Sequence variants of a minibinder against FabG1

The target is 3-oxoacyl-[acyl-carrier-protein] reductase FabG1.

Target sequence: MKNIVIVGGSKGIGKAILEKQVQDNYVHNLSRSQPEISNFNLKHYSVNILEDELPTIEEVDTLIYCPGSITLKPILNLTLDTFRNDYEINVIGAVRAIQHFLPPLKKSPNANILLFSTVAVKLGMPFHASIAAAKAGVEGLVRTLGAELASTVRVNAIAPTITETELSSSILRNDRMKLLMKERHPLKNYLQPEEVAGLADYLISDSAKSISGQVFQMDYGMVSFKI

Starting binder: SLAERLAEEAEGMSLAEQLRLFQEVLAENFGIDLGVEFDEDELDDDDIEDIFNDYAYVAYLEATDKGDEEAKEIIQEMYDLVDEYLKNQ

Predicted starting complex, target first:
């Protein structure tokens, strides 16, 4: 059994990853709120990743950083504080987690780090200026840390399209809005968090030893082509 | 422009009244409904900006898909109105 640290495992994509991983692995969940499930393999630590001291965990094979934020406003209506806050949550929080857990990660025979981007980095979308800038920073971390840690720790990210989570609930609020969002994708669907958890499971596994420095578009075709 | 005429018509109205006027035009002239009630109590909610932002974003996508540039201008004005309200709290 591996030791997996999940930051933000109580909601959204992080919750789906946590639920999949506790079946076969020890999971250390760092978040402000408790996860909804109980499992003998699960230990929860109530922390604010941006402010609190992080727990010492002796063995860490995988670090997954799931916290995110999004503010959808025209460029003239976005404040500089919004840009700062999105950068703090999406980039600085990830760096804090990586710095803290890197020592035990380096002792693991197949260590890896998984981060999250968004399709909005590669495909220009209106009103995404703040989150797209922050997530481009995450994609930069994936490549530079992939290079720096290459002999010991793999580093990858998933860039999902809109995924049905608490964060997207106002956008996906009824059947009409859900249909609208599906139709915007060439393959006529958007993501469930369990689909993202499936790719995450592969990327953190020993089968993915050849994969580092990569950002995976999980997008029902949205970024790559139009039909 | 229609957005300019709406802004002139809305002068002297409360923020809630202005947003309701703009939503009525979006719905009737462009078939776009944000799905938010713009009551005074709703606008005093600390989370109103986040709720408005998500609903207006979807309306903007609909306006874009339809090619309705006038609808986009109305939505931009609604963002400006909410921002001005929040500055004055």
């Amino acid at each position: 059994m591996k030791n997996i640290v999940i930051v933000g495992g109580s909601k959204g994509i992080g919750k789906a990853i946590l639920e999949k991983q506790v079946q076969d692995n020890y999971v250390h969940n760092l978040s402000r709120s408790q996860p909804e499930i109980s499992n003998f393999n699960l230990k929860h630590y109530s922390v604010n990743i941006l402010e609190d001291e992080l727990p010492t965990i002796e063995e860490v094979d995988t670090l997954i950083y799931c916290p995110g934020s999004i503010t959808l406003k025209p460029i003239l209506n976005l404040t500089l504080d919004t840009f700062r806050n999105d950068y703090e949550i999406n980039v600085i929080g990830a760096v804090r987690a990586i710095q803290h857990f890197l020592p035990p990660l380096k002792k693991s025979p197949n260590a890896n780090i998984l981060l999250f981007s968004t399709v909005a980095v590669k495909l220009g979308m209106p009103f995404h200026a703040s989150i797209a800038a922050a997530k481009a920073g995450v994609e930069g971390l994936v490549r530079t840390l992939g290079a720096e840690l290459a002999s010991t720790v793999r580093v990858n990210a998933i860039a999902p399209t809109i995924t049905e989570t608490e964060l997207s609930s106002s956008i996906l609020r009824n059947d009409r809005m859900k249909l609208l969002m599906k139709e915007r994708h060439p393959l006529k669907n958007y993501l469930q968090p369990e689909e993202v958890a499936g790719l995450a499971d592969y990327l953190i596994s020993d089968s993915a030893k050849s994969i580092s420095g990569q950002v995976f578009q999980m997008d029902y075709g949205m970024v790559s082509f139009k039909i | 422009s229609l957005a300019e005429r709406l802004a002139e018509e809305a002068e002297g109205m409360s923020l809630a009244e202005q947003l309701r006027l703009f939503q009525e035009v979006l719905a009737e002239n462009f078939g776009i409904d944000l799905g938010v009630e713009f009551d005074e109590d709703e606008l005093d909610d600390d989370d109103i900006e986040d709720i408005f932002n998500d609903y207006a974003y979807v309306a903007y996508l609909e306006a874009t898909d339809k090619g309705d540039e006038e609808a986009k201008e109305i939505i931009q004005e609604m963002y400006d109105l909410v921002d001005e309200y929040l500055k004055n709290q």

All structures and effects on binding described here are computed by a model, not measured.

1. What do Y55Q/L61W, both in binder helix 3, do to the starting design? Prediction: Computed binding goes down, and the start remains the running best. W61 keeps the leucine's contact with target R184 and adds M125, M181 and M222. Q55 trades packing against target S170 and R173 for a hydrogen bond to the S170 backbone, and binder L34 loses its backbone bond to R173. These losses may outweigh the added hydrophobic contact.

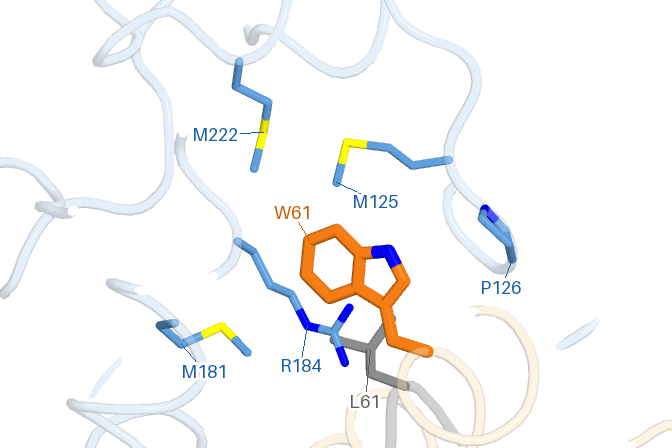
L61W beside target M125, M181, R184 and M222, with the old side chain gray, the new one orange and target residues blue. Each close-up shows one of several predicted models, with close polar atoms joined by dashes; the text follows the consensus of the predictions, so the two can differ.

2. How does the binder fare with E49D/D80E, in helices 3 and 4? Prediction: It ranks about the same, and neither mutation is kept. Despite their altered lengths, D49 still forms a salt bridge with target K73, and E80 still hydrogen-bonds to target N77. Binder Q76 lets go of target P74 and N77 at little apparent cost.

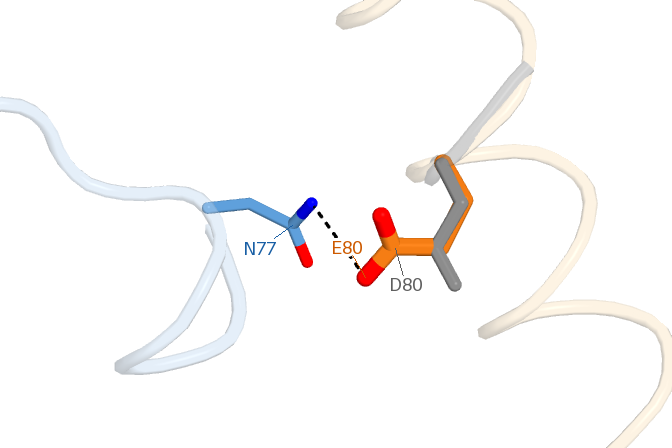
D80E beside target N77.

3. What happens when N53I/Y60L put aliphatic side chains into helix 3? Prediction: The variant is expected to be a far weaker binder and is dropped. I53 still lies against target K73, while L60 keeps target F127 but exchanges P126 for P74. Binder Y79 gains target N77 but loses F127, and binder D54 and E62 lose target I171 and L180, respectively. Poorer cover for these nonpolar residues may contribute.

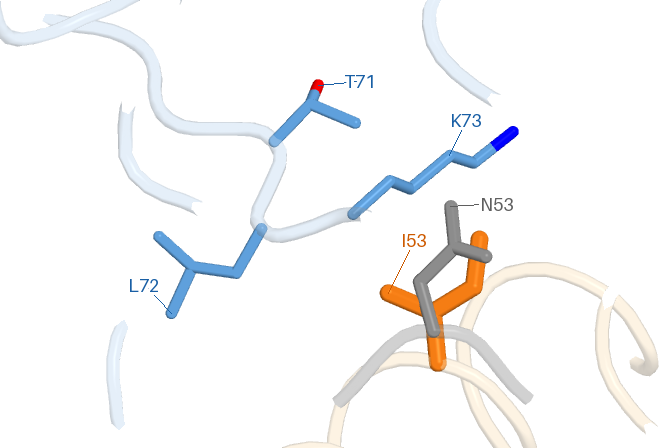
N53I beside target T71, L72 and K73.

4. What follows from D33L/Y60R, in a binder loop and helix 3? Prediction: The variant ranks higher and becomes the running best. L33 only grazes target R176, and R60 keeps target F127 without P126. The loop's backbone now hydrogen-bonds to target N174 through L34 and G35, leaving target R173, which binder I51 contacts. This rearrangement may explain the gain, though neither mutation is tested alone.

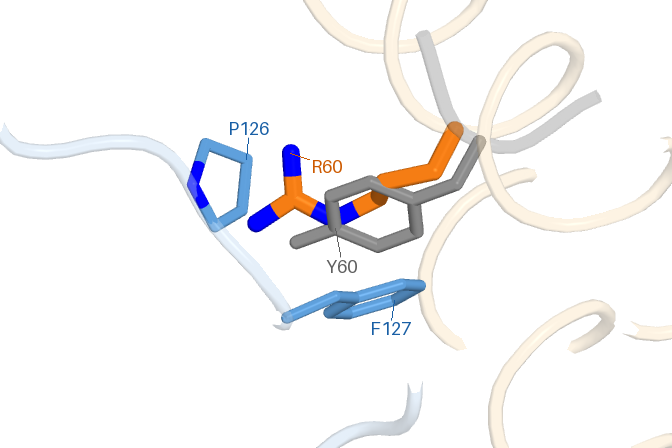
Y60R beside target P126 and F127.

5. What does Y79H, in helix 4, do by itself? Prediction: Computed binding goes down sharply, so Y79 stays. The tyrosine hydrogen-bonds to the backbone of target L72 and rests against K73, P74, N77 and F127. The shorter histidine probably cannot span that patch, which seems to matter in this background, but the model finds no reliable placement for the variant.

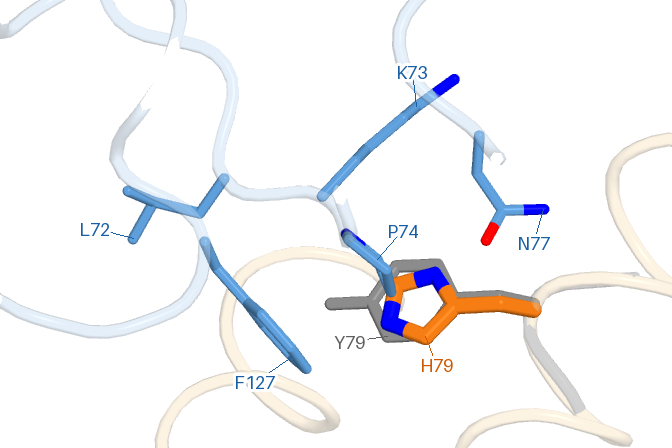
Y79H overlaid on the earlier design's pose, near target L72, K73, P74, N77 and F127.

6. Where do the helix 3 mutations N53D/Y55Q leave the design? Prediction: It ranks far lower, and the running best stands. D53 adds a salt bridge to its packing with target K73, and Q55 bonds to the target S170 backbone, whereas Y55 only brushed M177. However, the loop's bonds to target N174 and binder I51's contact with R173 disappear. The new charge pair apparently cannot compensate.

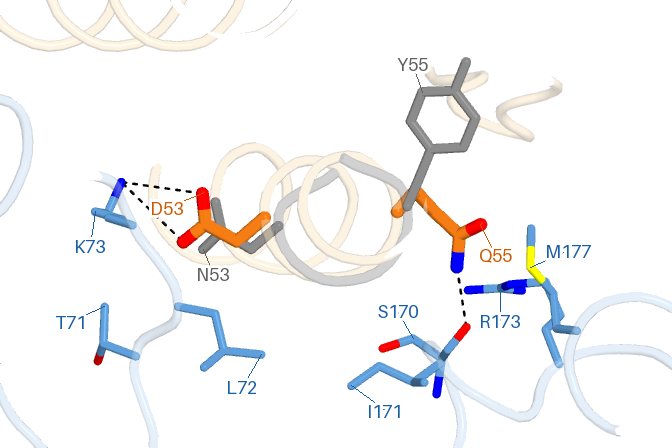
N53D/Y55Q with target K73, S170, R173 and M177.

7. How do N53L/E62M, also in helix 3, compare? Prediction: The variant is predicted to bind far more weakly and is set aside. Its position on the target is uncertain. Methionine cannot reproduce E62's salt bridge with target R176, and leucine removes a polar group beside target K73; either could be responsible.

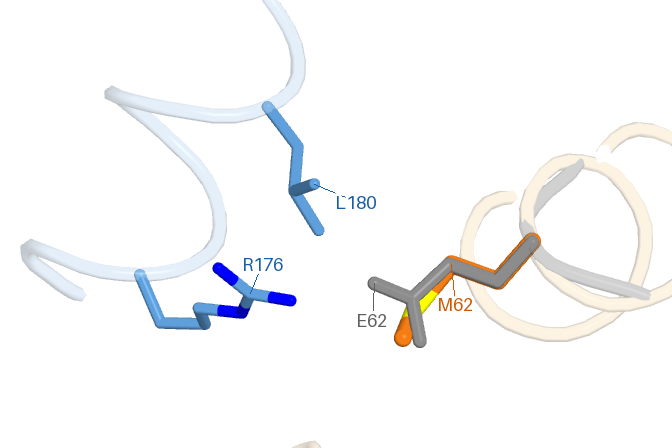
E62M overlaid on the earlier design's pose, near target R176 and L180.

8. What if D54G removes a side chain from helix 3? Prediction: A much weaker binder is expected, and D54 is retained. The aspartate sits against target S170, I171 and R173, forming a salt bridge with the arginine. This background may depend on that support, although no dependable structure emerges to confirm it.

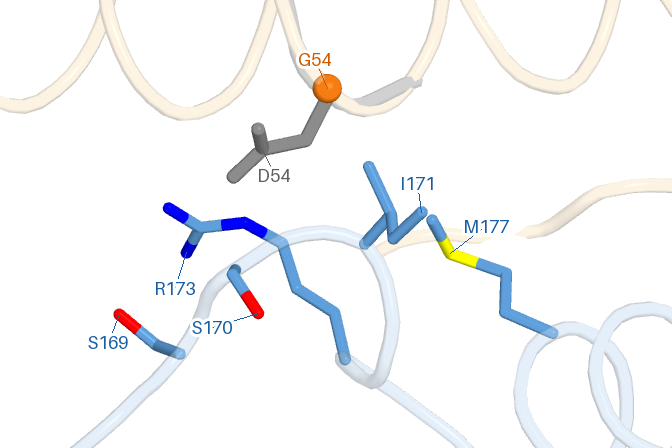
D54G overlaid on the earlier design's pose, near target S170, I171 and R173.

9. What do D54G/Y79H do together? Prediction: The pair ranks far below the running best and is not kept. It removes both the acid that pairs with target R173 and the hydroxyl that can reach target L72. As with each single mutation, the model cannot place the binder with any certainty.

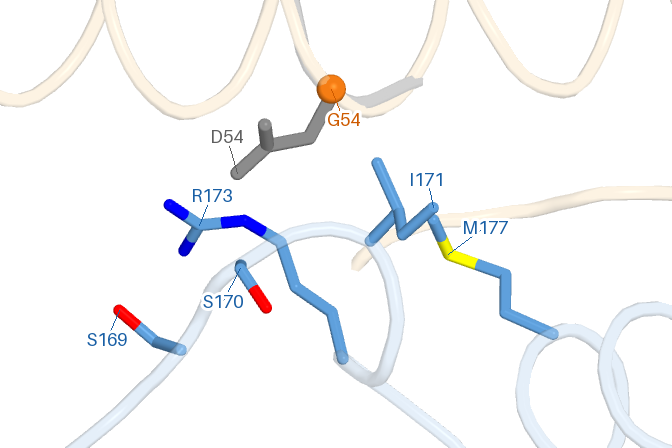
D54G from the double variant, overlaid on the earlier design's pose near target S170, I171 and R173.

10. What comes of R60Y/Y79H, in helices 3 and 4? Prediction: This variant is predicted to bind more tightly and becomes the running best. H79 keeps target K73, P74 and N77 but gives up L72 and F127. Y60 covers target P126 as well as F127, and binder L61 also reaches P126. Only position 60 differs from round 5, suggesting that an aromatic ring on this nonpolar patch lets the binder accommodate H79.

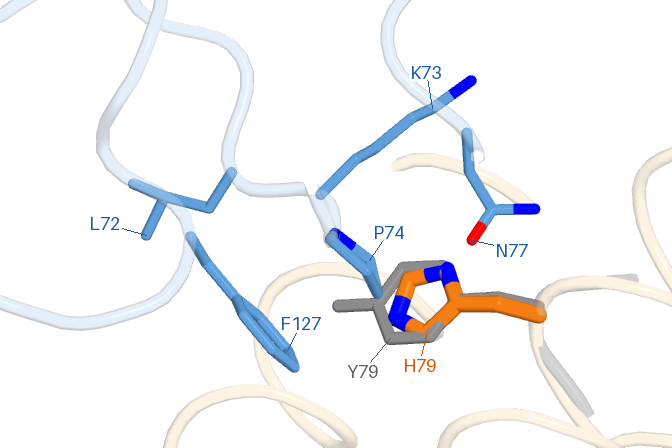
Y79H beside target L72, K73, P74, N77 and F127.

11. How does the design respond to I51W/H79V, in helices 3 and 4? Prediction: Computed binding falls steeply, and both are discarded. W51 merely skims target S170 where I51 lay against R173, and V79 keeps target P74 and N77 but loses K73. Binder E49's salt bridge to K73 also goes, and the loop shifts from target N174 to R173. Tryptophan may be too bulky, valine too short, or both.

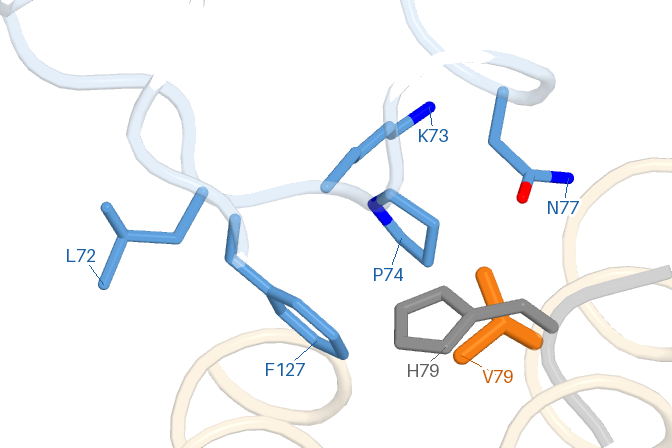
H79V beside target K73, P74 and N77.

12. What is the effect of D54T/Y57H, a turn apart in helix 3? Prediction: The variant ranks far lower, leaving the running best unchanged. No trustworthy pose results. Y57 fits against target L72, P126, F127, H128 and I171, a largely hydrophobic surface that the smaller, more polar histidine may fill poorly. T54 also removes the charge facing target R173, so the cause is unresolved.

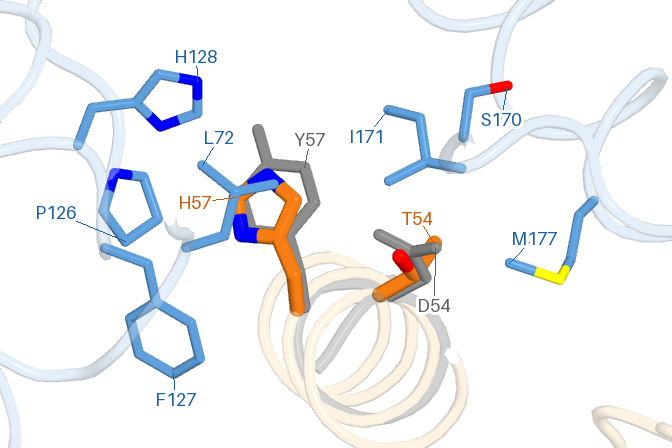
D54T/Y57H overlaid on the earlier design's pose, near target L72, F127, H128, S170 and I171.

13. What about V58L/D80N, in helices 3 and 4? Prediction: The design is expected to be a far weaker binder, so neither carries forward. L58 touches target I171, M177 and M181 as valine did, and N80 still bonds to target N77, so the direct contacts offer no explanation. The larger leucine might shift the binder, since the loop's bonds to target N174 and I51's contact with target R173 vanish.

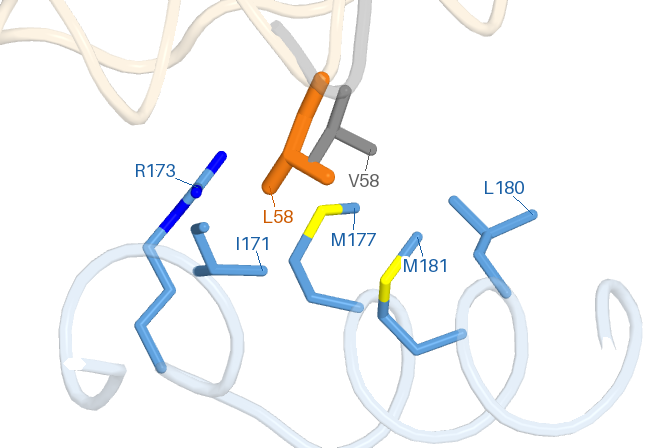
V58L beside target I171, M177 and M181.

14. What does lengthening a helix 3 acid with D50E do? Prediction: Computed binding is essentially unchanged, and D50 stays. Either acid makes only glancing contact with target R173, consistent with a peripheral position.

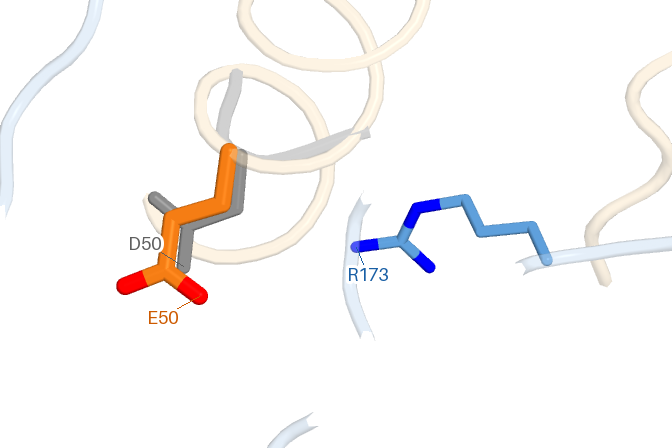
D50E beside target R173.

15. How do L34H/I51K, in the loop and helix 3, fare? Prediction: The variant is predicted to bind more weakly and is dropped. H34 gains packing against target R176, M177 and L180, but the loop leaves target N174 for R173, and binder E62 loses R176 and L180. K51 finds no lasting partner, perhaps because target R173 repels its positive charge.

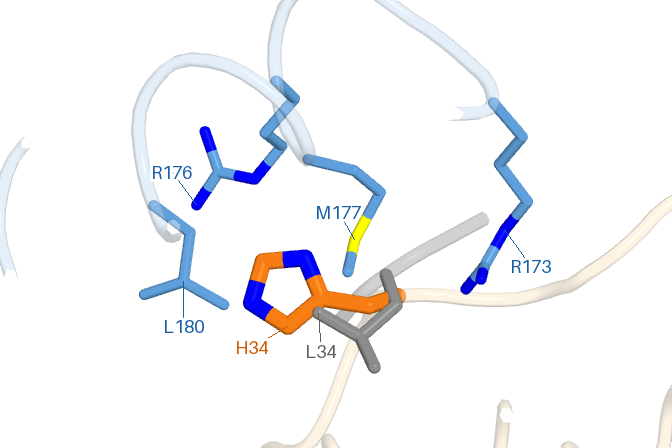
L34H beside target R173, R176, M177 and L180.

16. What does D54G do in helix 3 of the present running best? Prediction: Computed binding goes up, and the mutation is kept. G54 gives up the salt bridge to target R173 and only lightly touches S170, I171 and M177, which does not explain the gain. This variant differs from round 9 only by Y60 in place of R60, so the tyrosine may hold the binder well enough to make the aspartate dispensable.

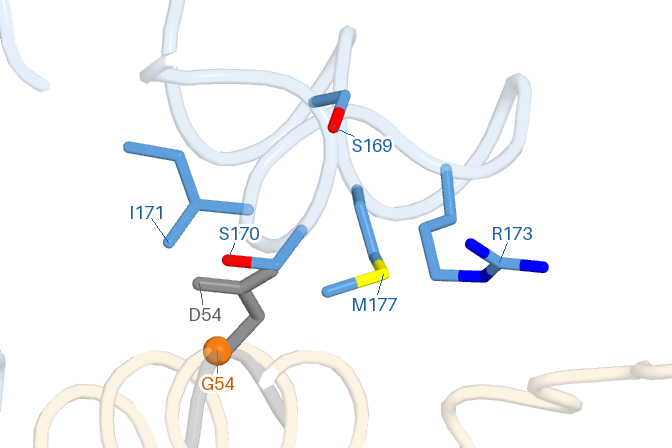
D54G beside target S170, I171, R173 and M177.

The overall best is the round 16 design, which carries D33L/D54G/Y79H. It ranks far higher than the start, and its interface is predicted with confidence.

Final binder: SLAERLAEEAEGMSLAEQLRLFQEVLAENFGILLGVEFDEDELDDDDIEDIFNGYAYVAYLEATDKGDEEAKEIIQEMHDLVDEYLKNQ

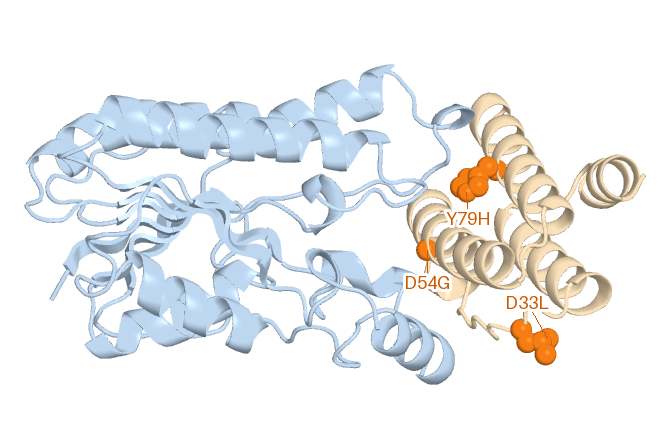
The whole final complex, with the target pale blue, the binder pale orange and side chains that differ from the start as orange spheres.

The predictions favor a hydrophobic center on binder helix 3: aromatic Y57 and Y60 against target P126 and F127, compact V58 against target I171, M177 and M181, and aliphatic I51 and L61 along target R173 and R184, respectively. Around it, binder acids E49, E62 and D65 pair with target K73, R176 and R184. In helix 4, H79 lies against target K73, P74 and N77, while polar Q76, D80 and D83 hydrogen-bond to that asparagine. The binder backbone at L34 and G35 holds target N174, a link missing from several lower-ranked variants.

The predictions favor G54 and H79 alongside Y60, and disfavor either alongside R60. They also argue against replacing binder N53, Y55, Y57, V58 or E62, or putting a bulky or positive side chain at position 51, although those mutations appear only in pairs and their separate costs are uncertain.